Nanobody variants against a Marinococcus sulfur carrier protein

The binder covers a largely hydrophobic patch of β-strands, an adjoining acidic loop and the start of the C-terminal tail on its target, the molybdopterin synthase sulfur carrier subunit from Marinococcus.

Target sequence: MINVLCFAHMKDIFGGERLAINSGGIATVKDVLEHLKSAYDADVSGIMTAVNEEFAEESTPVSQGDTVALIPPVSGG

Starting nanobody (VHH) sequence: QLQLVESGGGLVQAGGSMRLSCAASRNIDDYVVGWHRQAPGKQRELVAKIFDRMTYYADSVKGRFTISRDNTKNTVYLQMNSLKVEDTAVYYCAATNIDTGAEYWGQGTQVTVSS

Predicted structure:
């Protein structure tokens, strides 16, 4: 299982602060976002992510037991 | 209305260390806080950012700089070690509210690394 943590209005989109997804077929952050997009019919474009407390890119690897944080798309200056 | 005040900049020899502080006028729990820098003739660039316990570092500073925060003081720090001449820049603290997207900037502090 991969753990997902939602911040701010991400909680409204994904139905809570925490959820878990099956790790089968998931290798990267992009795969996590595509799964969530499909499962929740949600717009995931521009979402900031972190894997195990490090900000991540879509290509960042994700493994079983990892935690992926979803943070609203905010521009760094 | 969030005010950010940077401090700790100055002149330092290459190989030295320096710590920058960004004091916020109120609680920053719901903000992504980052340090940016702008060298003469260059575009401003993100150096490091922090939200909750999540951090990011630019490749050029990874392993040498550490961002941290003290929630009891509403202050974010940038510890800069093994400084190089190319680290010379004006360093800016910026904060973006994760709920609203509101963005605030400090006035900047000069860091000069001499050889």
């Amino acid at each position: 299982m991969i753990n997902v943590l939602c911040f701010a209005h991400m909680k409204d989109i994904f139905g809570g602060e925490r959820l878990a997804i099956n790790s089968g077929g998931i290798a990267t952050v992009k795969d996590v976002l595509e799964h969530l997009k499909s499962a929740y019919d949600a717009d995931v474009s521009g979402i900031m992510t972190a894997v195990n407390e490090e900000f991540a890119e879509e290509s960042t690897p994700v493994s079983q037991g990892d935690t992926v944080a979803l943070i609203p798309p905010v521009s760094g200056g | 209305q969030l005010q950010l005040v940077e401090s700790g900049g100055g002149l330092v020899q290459a190989g030295g260390s320096m710590r920058l502080s960004c004091a916020a006028s109120r609680n920053i729990d719901d903000y992504v806080v980052g340090w940016h820098r702008q060298a003469p003739g260059k575009q401003r660039e993100l150096v490091a950012k922090i939200f909750d316990r999540m951090t990011y570092y630019a490749d050029s500073v990874k392993g040498r700089f550490t961002i941290s925060r003290d929630n009891t003081k509403n202050t974010v720090y940038l510890q800069m070690n093994s400084l190089k001449v190319e680290d010379t820049a004006v360093y800016y603290c910026a904060a973006t509210n994760i709920d609203t997207g509101a963005e605030y900037w400090g006035q900047g502090t000069q860091v000069t690394v001499s050889s």

All structures and outcomes here come from computation, not measurement. Numbering is sequential along each chain and follows no antibody scheme.

At the start, the binder's CDR2 supplies most of the contacts, around target F7, E53, F55 and I71, while CDR3 reaches target A8, I71 and V74. Each variant is built on and compared with the best design so far, called the incumbent.

1. F to I at position 51, in CDR2, leaves predicted affinity about the same. Binder F51 lies against target F7, F55 and I71, whereas isoleucine reaches only F55. The ring's extra contacts seem to add little, and the starting design remains the incumbent.

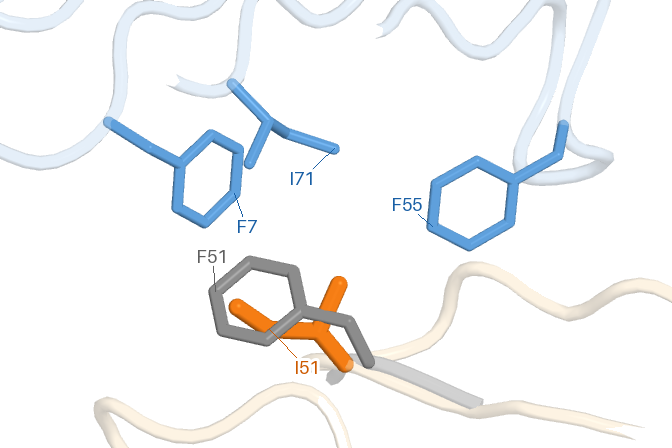
F to I at position 51, with the old side chain in gray, the new one in orange and target F7, F55 and I71 in blue. These views use one predicted model apiece and draw its polar contacts as dashes; the text counts only contacts that most of the models share.

2. I to E at position 98, in CDR3, is strongly disfavored by the calculation. Binder I98 rests on target A8 and I71, and with glutamate the binder cannot be placed reliably. A likely cause is the cost of stripping water from a charge beside nonpolar side chains.

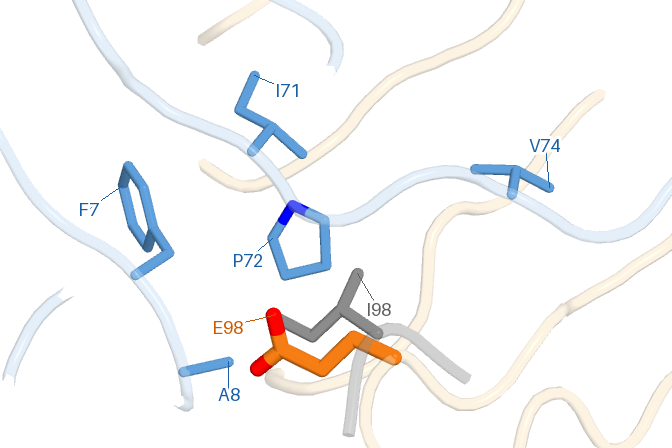
I to E at position 98, with target F7, A8, I71, P72 and V74.

3. Y to F at position 56, in CDR2, comes out level with the incumbent. Either ring sits against target F55, so the hydroxyl appears dispensable. Tyrosine stays.

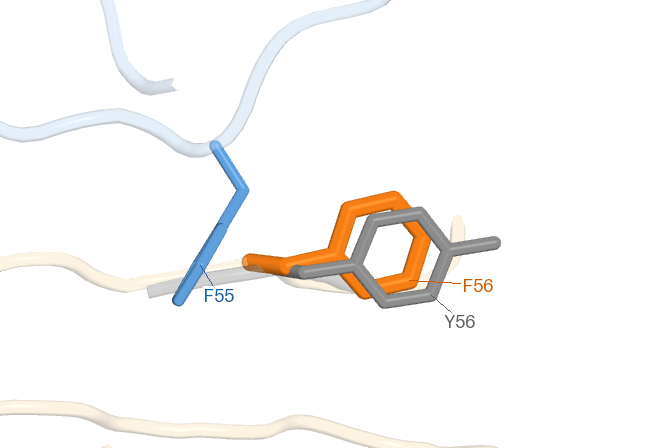
Y to F at position 56, beside target F55.

4. I to M at position 98 comes out behind in the prediction. Isoleucine's fit against target A8 and I71 gives way to a complex too uncertain to read. Methionine is also nonpolar, which suggests that shape matters here as well as hydrophobicity.

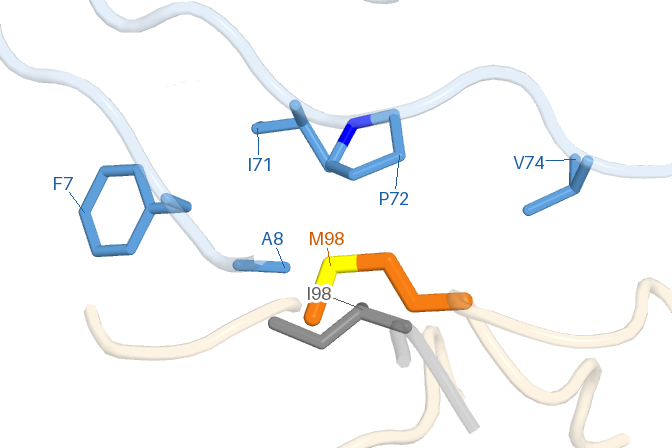
I to M at position 98, with target F7, A8, I71, P72 and V74.

5. M to I at position 54, in CDR2, together with I to H at position 98, gives a much lower predicted affinity. In the incumbent, binder M54 nestles among target F7, A50, E53, F55, A69 and I71, and binder I98 meets target A8 and I71. The variant yields no dependable binding geometry. Two hydrophobic contact points change at once, so the loss cannot be assigned to either.

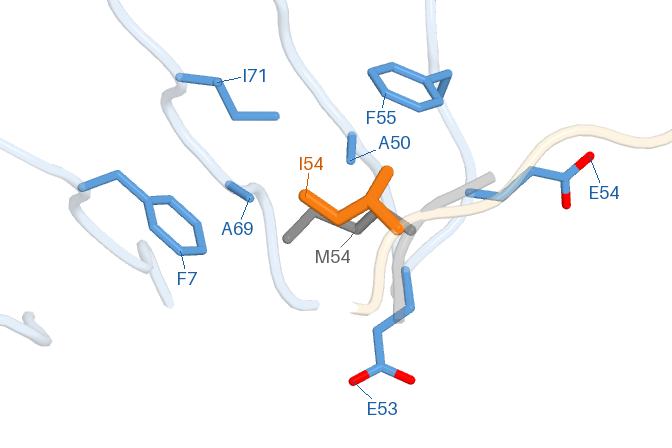
M to I at position 54, among target F7, A50, E53, F55, A69 and I71.

6. Y to W at position 56 makes no clear difference to the score. Tryptophan leans on target F55 as tyrosine does, and its larger ring finds no new partner. The mutation is not kept.

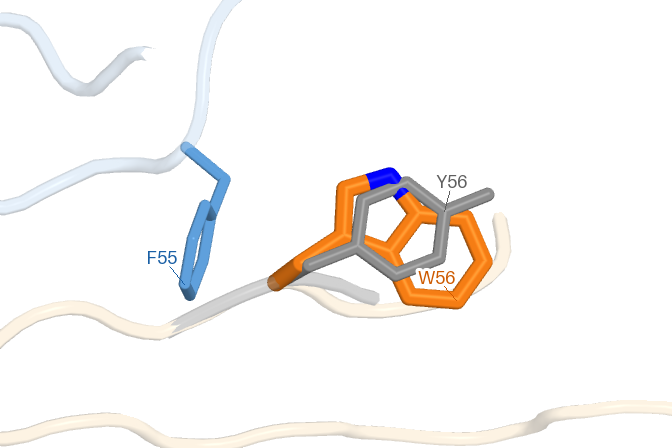
Y to W at position 56, beside target F55.

7. V to F at position 32, in CDR1, is predicted to destabilize the complex. Valine only grazes target M48 and V74. Phenylalanine reaches target F7, I71 and P72, and the binder shifts, bringing its H36 against target V74 and its L46 and Y56 against target M48. Meanwhile binder F51 leaves target F7, F55 and I71. The bulky ring seems to gain its contacts by forcing a poorer overall fit.

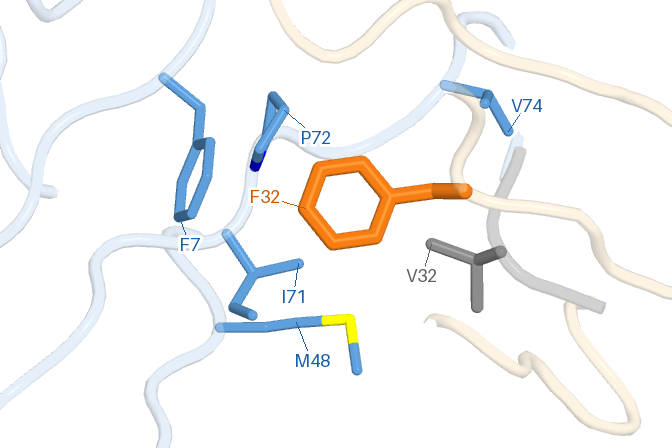
V to F at position 32, with target F7, M48, I71, P72 and V74.

8. M to F at position 54 is favored by the calculation, and this variant becomes the incumbent. Phenylalanine keeps methionine's contacts with target F7, A50, E53, F55, A69 and I71 and adds N52. A rigid aromatic ring probably fills this pocket better than a flexible chain. The gain comes even though binder R53 loses its salt bridge to target E53 and ends up near the like charge of target R18.

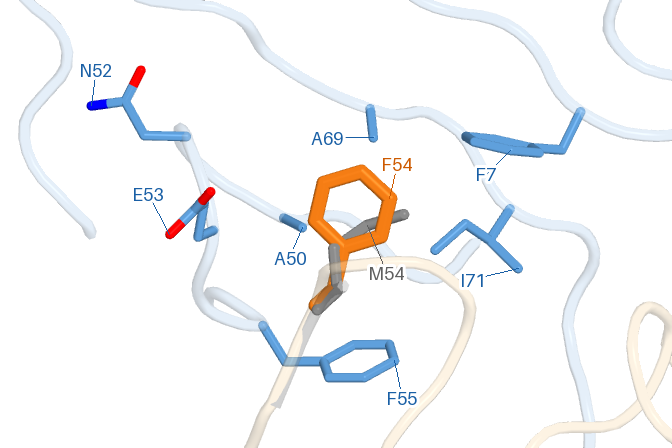
M to F at position 54, among target F7, A50, N52, E53, F55, A69 and I71.

9. I to N at position 98 with E to L at position 103, both in CDR3, is far inferior by the score. Beforehand, binder I98 touches target A8 and binder E103 just brushes target S75. Afterward the model settles on no trustworthy arrangement. A polar residue at 98 is a plausible cause given the earlier variants, but its effect is not separated from that of the leucine.

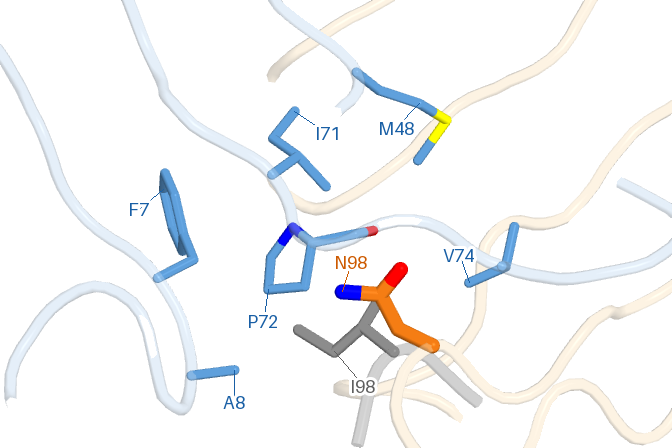
I to N at position 98, with target F7, A8, M48, I71, P72 and V74.

10. T to K at position 55, in CDR2, with E to D at position 103 comes out ahead in the prediction, and both mutations are carried forward. Binder residue 55 keeps its backbone hydrogen bonds to the backbone of target E53 and F55. The shorter D103 lightly touches target G77 as well as S75. Elsewhere, binder V32 now meets target G76, binder T96 hydrogen bonds to that glycine's backbone, and binder W105 contacts target G77. Closer engagement of the tail may explain the gain, though neither mutation can be credited alone.

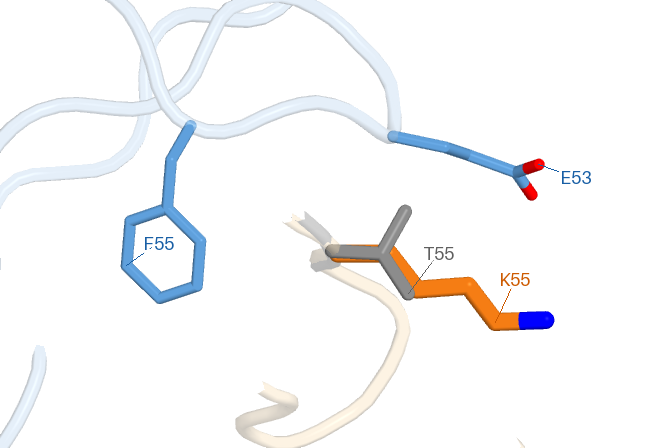
T to K at position 55, beside target E53 and F55.

11. With F to I at position 54, predicted affinity is lower. Isoleucine retains target A50, E53 and F55 and picks up E54, but lets go of F7, N52, A69 and I71. Binder D52 also parts from target F7. The branched side chain appears too short to fill the pocket.

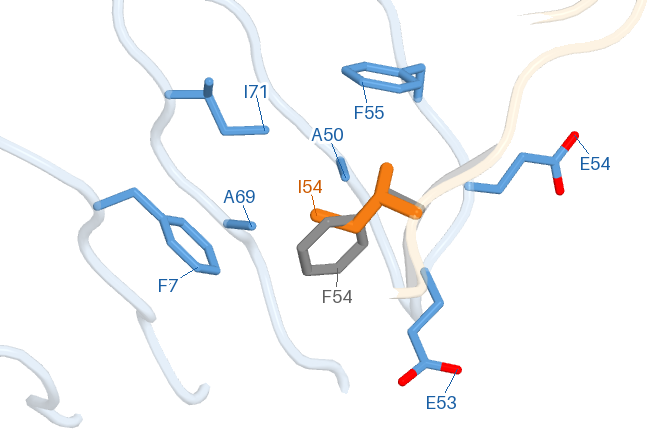
F to I at position 54, among target F7, A50, E53, E54, F55, A69 and I71.

12. Y to K at position 56 is disfavored by the calculation. Lysine still lies along target F55 and adds a salt bridge to target E57, but binder V32, H36 and T96 all lose their contacts with target G76. The charge pair apparently does not make up for the missing ring and the looser tail.

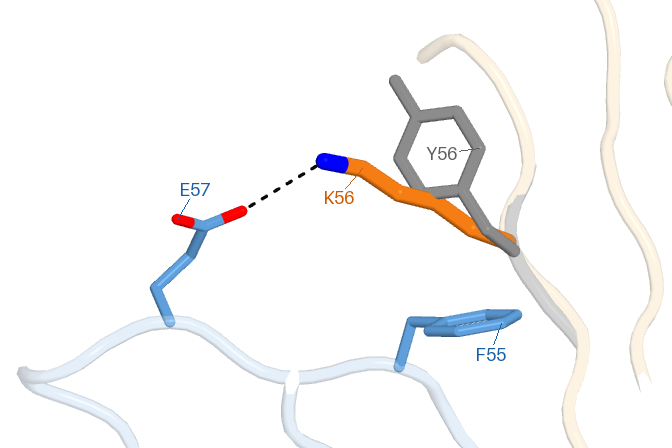
Y to K at position 56, with target F55 and E57.

13. F to T at position 54 falls far behind in the prediction. Like isoleucine, threonine touches only target A50, E53, E54 and F55, and binder D52 again loses target F7. Binder R53 regains its salt bridge to target E53 without rescuing the variant. Threonine's smaller size and polar hydroxyl may explain why it costs more than isoleucine.

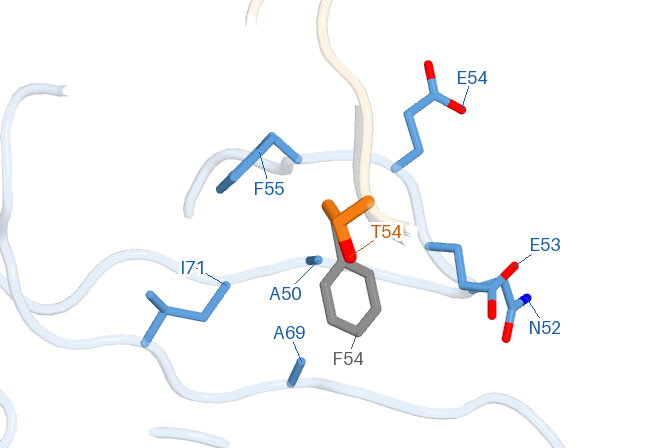
F to T at position 54, among target A50, N52, E53, E54, F55, A69 and I71.

14. F to Y at position 54 is inferior by the score. Tyrosine keeps target F7, A50, N52, E53, F55 and A69 and loses only I71, so the contacts alone say little about why. Its hydroxyl may be poorly accommodated in the nonpolar part of the pocket.

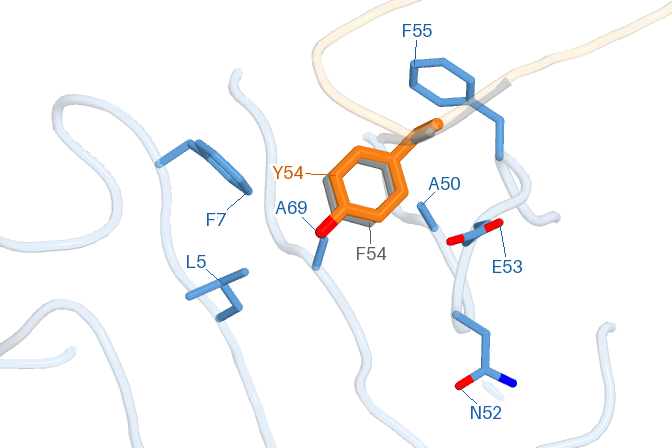
F to Y at position 54, among target L5, F7, A50, N52, E53, F55 and A69.

15. V to I at position 32 is predicted to stabilize the complex and gives a new incumbent. Valine at this stage contacts target V74 and G76, while isoleucine contacts M48, G76 and G77. The hydrogen bonds around the tail rearrange: binder H36 moves from the backbone of target G76 to that of G77, and binder T96 trades the G76 backbone for target S75, which also bonds to binder D103. Binder I98 loses a contact with target P72. One extra carbon seems to seat the tail better without the disruption seen with phenylalanine.

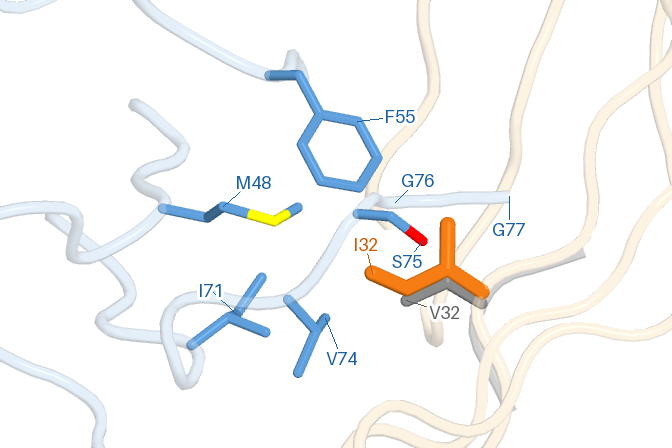
V to I at position 32, with target M48, V74, S75, G76 and G77.

16. F to P at position 54 lowers predicted affinity sharply. Proline holds target A50, E53 and F55 but gives up F7, N52 and A69, and binder T96 loses its hydrogen bond to target S75. Binder R53 leaves target R18 and pairs with target E53 again, which does not compensate. Proline probably underfills the pocket and may also strain the neighboring backbone.

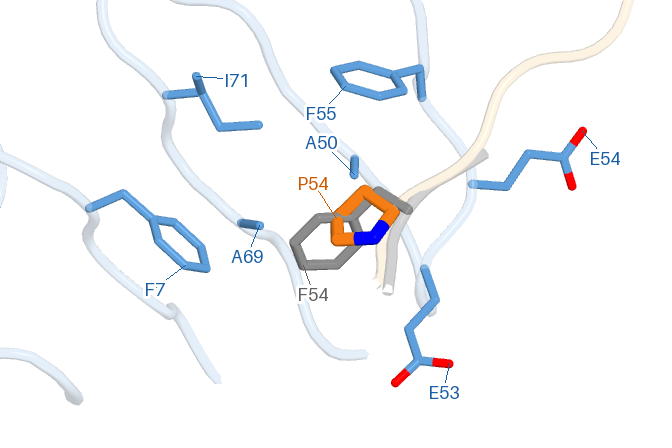
F to P at position 54, among target F7, A50, E53, F55, A69 and I71.

17. I to F at position 98 is heavily disfavored by the calculation. The ring leaves isoleucine's partner, target A8, for I71, P72 and V74. Binder I32 slips from target G77 to V74, and binder T96 loses target G76, although binder R53 is no longer close to target R18. The ring may be too large for the spot beside A8 and so disturb the tail.

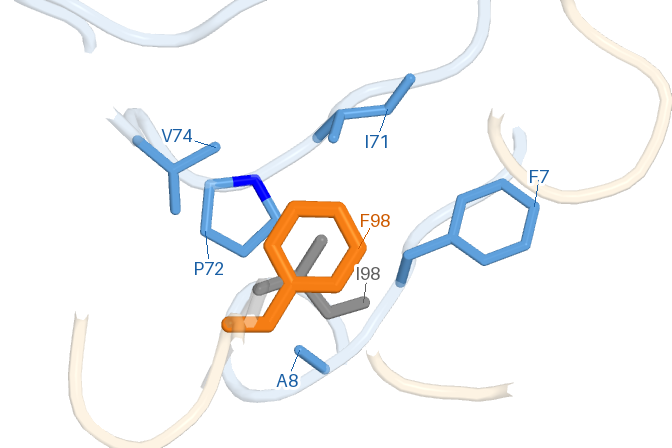
I to F at position 98, with target F7, A8, I71, P72 and V74.

The best design overall is variant 15, which carries V to I at position 32, M to F at position 54, T to K at position 55 and E to D at position 103. It comes out far ahead of the start in the prediction, and its interface is modelled with confidence.

Final sequence: QLQLVESGGGLVQAGGSMRLSCAASRNIDDYIVGWHRQAPGKQRELVAKIFDRFKYYADSVKGRFTISRDNTKNTVYLQMNSLKVEDTAVYYCAATNIDTGADYWGQGTQVTVSS

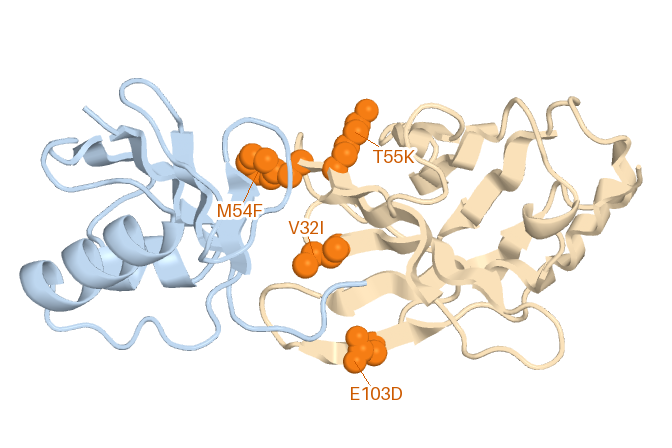
The whole final complex, with the target in pale blue, the binder in pale orange and the side chains that differ from the start as orange spheres.

Against this target, the predictions favor a binder anchored by well-fitted nonpolar side chains at positions 54 and 98. Phenylalanine is the best residue tried at 54, in the pocket lined by target F7, A50, F55 and A69. Methionine, isoleucine and tyrosine do less well, and threonine and proline far less. At 98, beside target A8, isoleucine is preferred, and every variant that replaces it falls behind, even when the replacement is hydrophobic.

Around these anchors, the favored designs pair the backbone of binder residue 55 with target E53 and F55 and set an aromatic ring at 56 against target F55. Tyrosine, phenylalanine and tryptophan serve about equally there, and position 51 accepts either phenylalanine or isoleucine. The predictions also favor holding the target's tail, S75 to G77, with isoleucine at binder position 32 and hydrogen bonds from binder H36, T96 and D103. Binder K55 and D103 are supported only as a pair. The calculations argue against a bulky ring at 32 or 98, a negative charge at 98, and giving up aromatic packing at 54 or 56 in exchange for a salt bridge.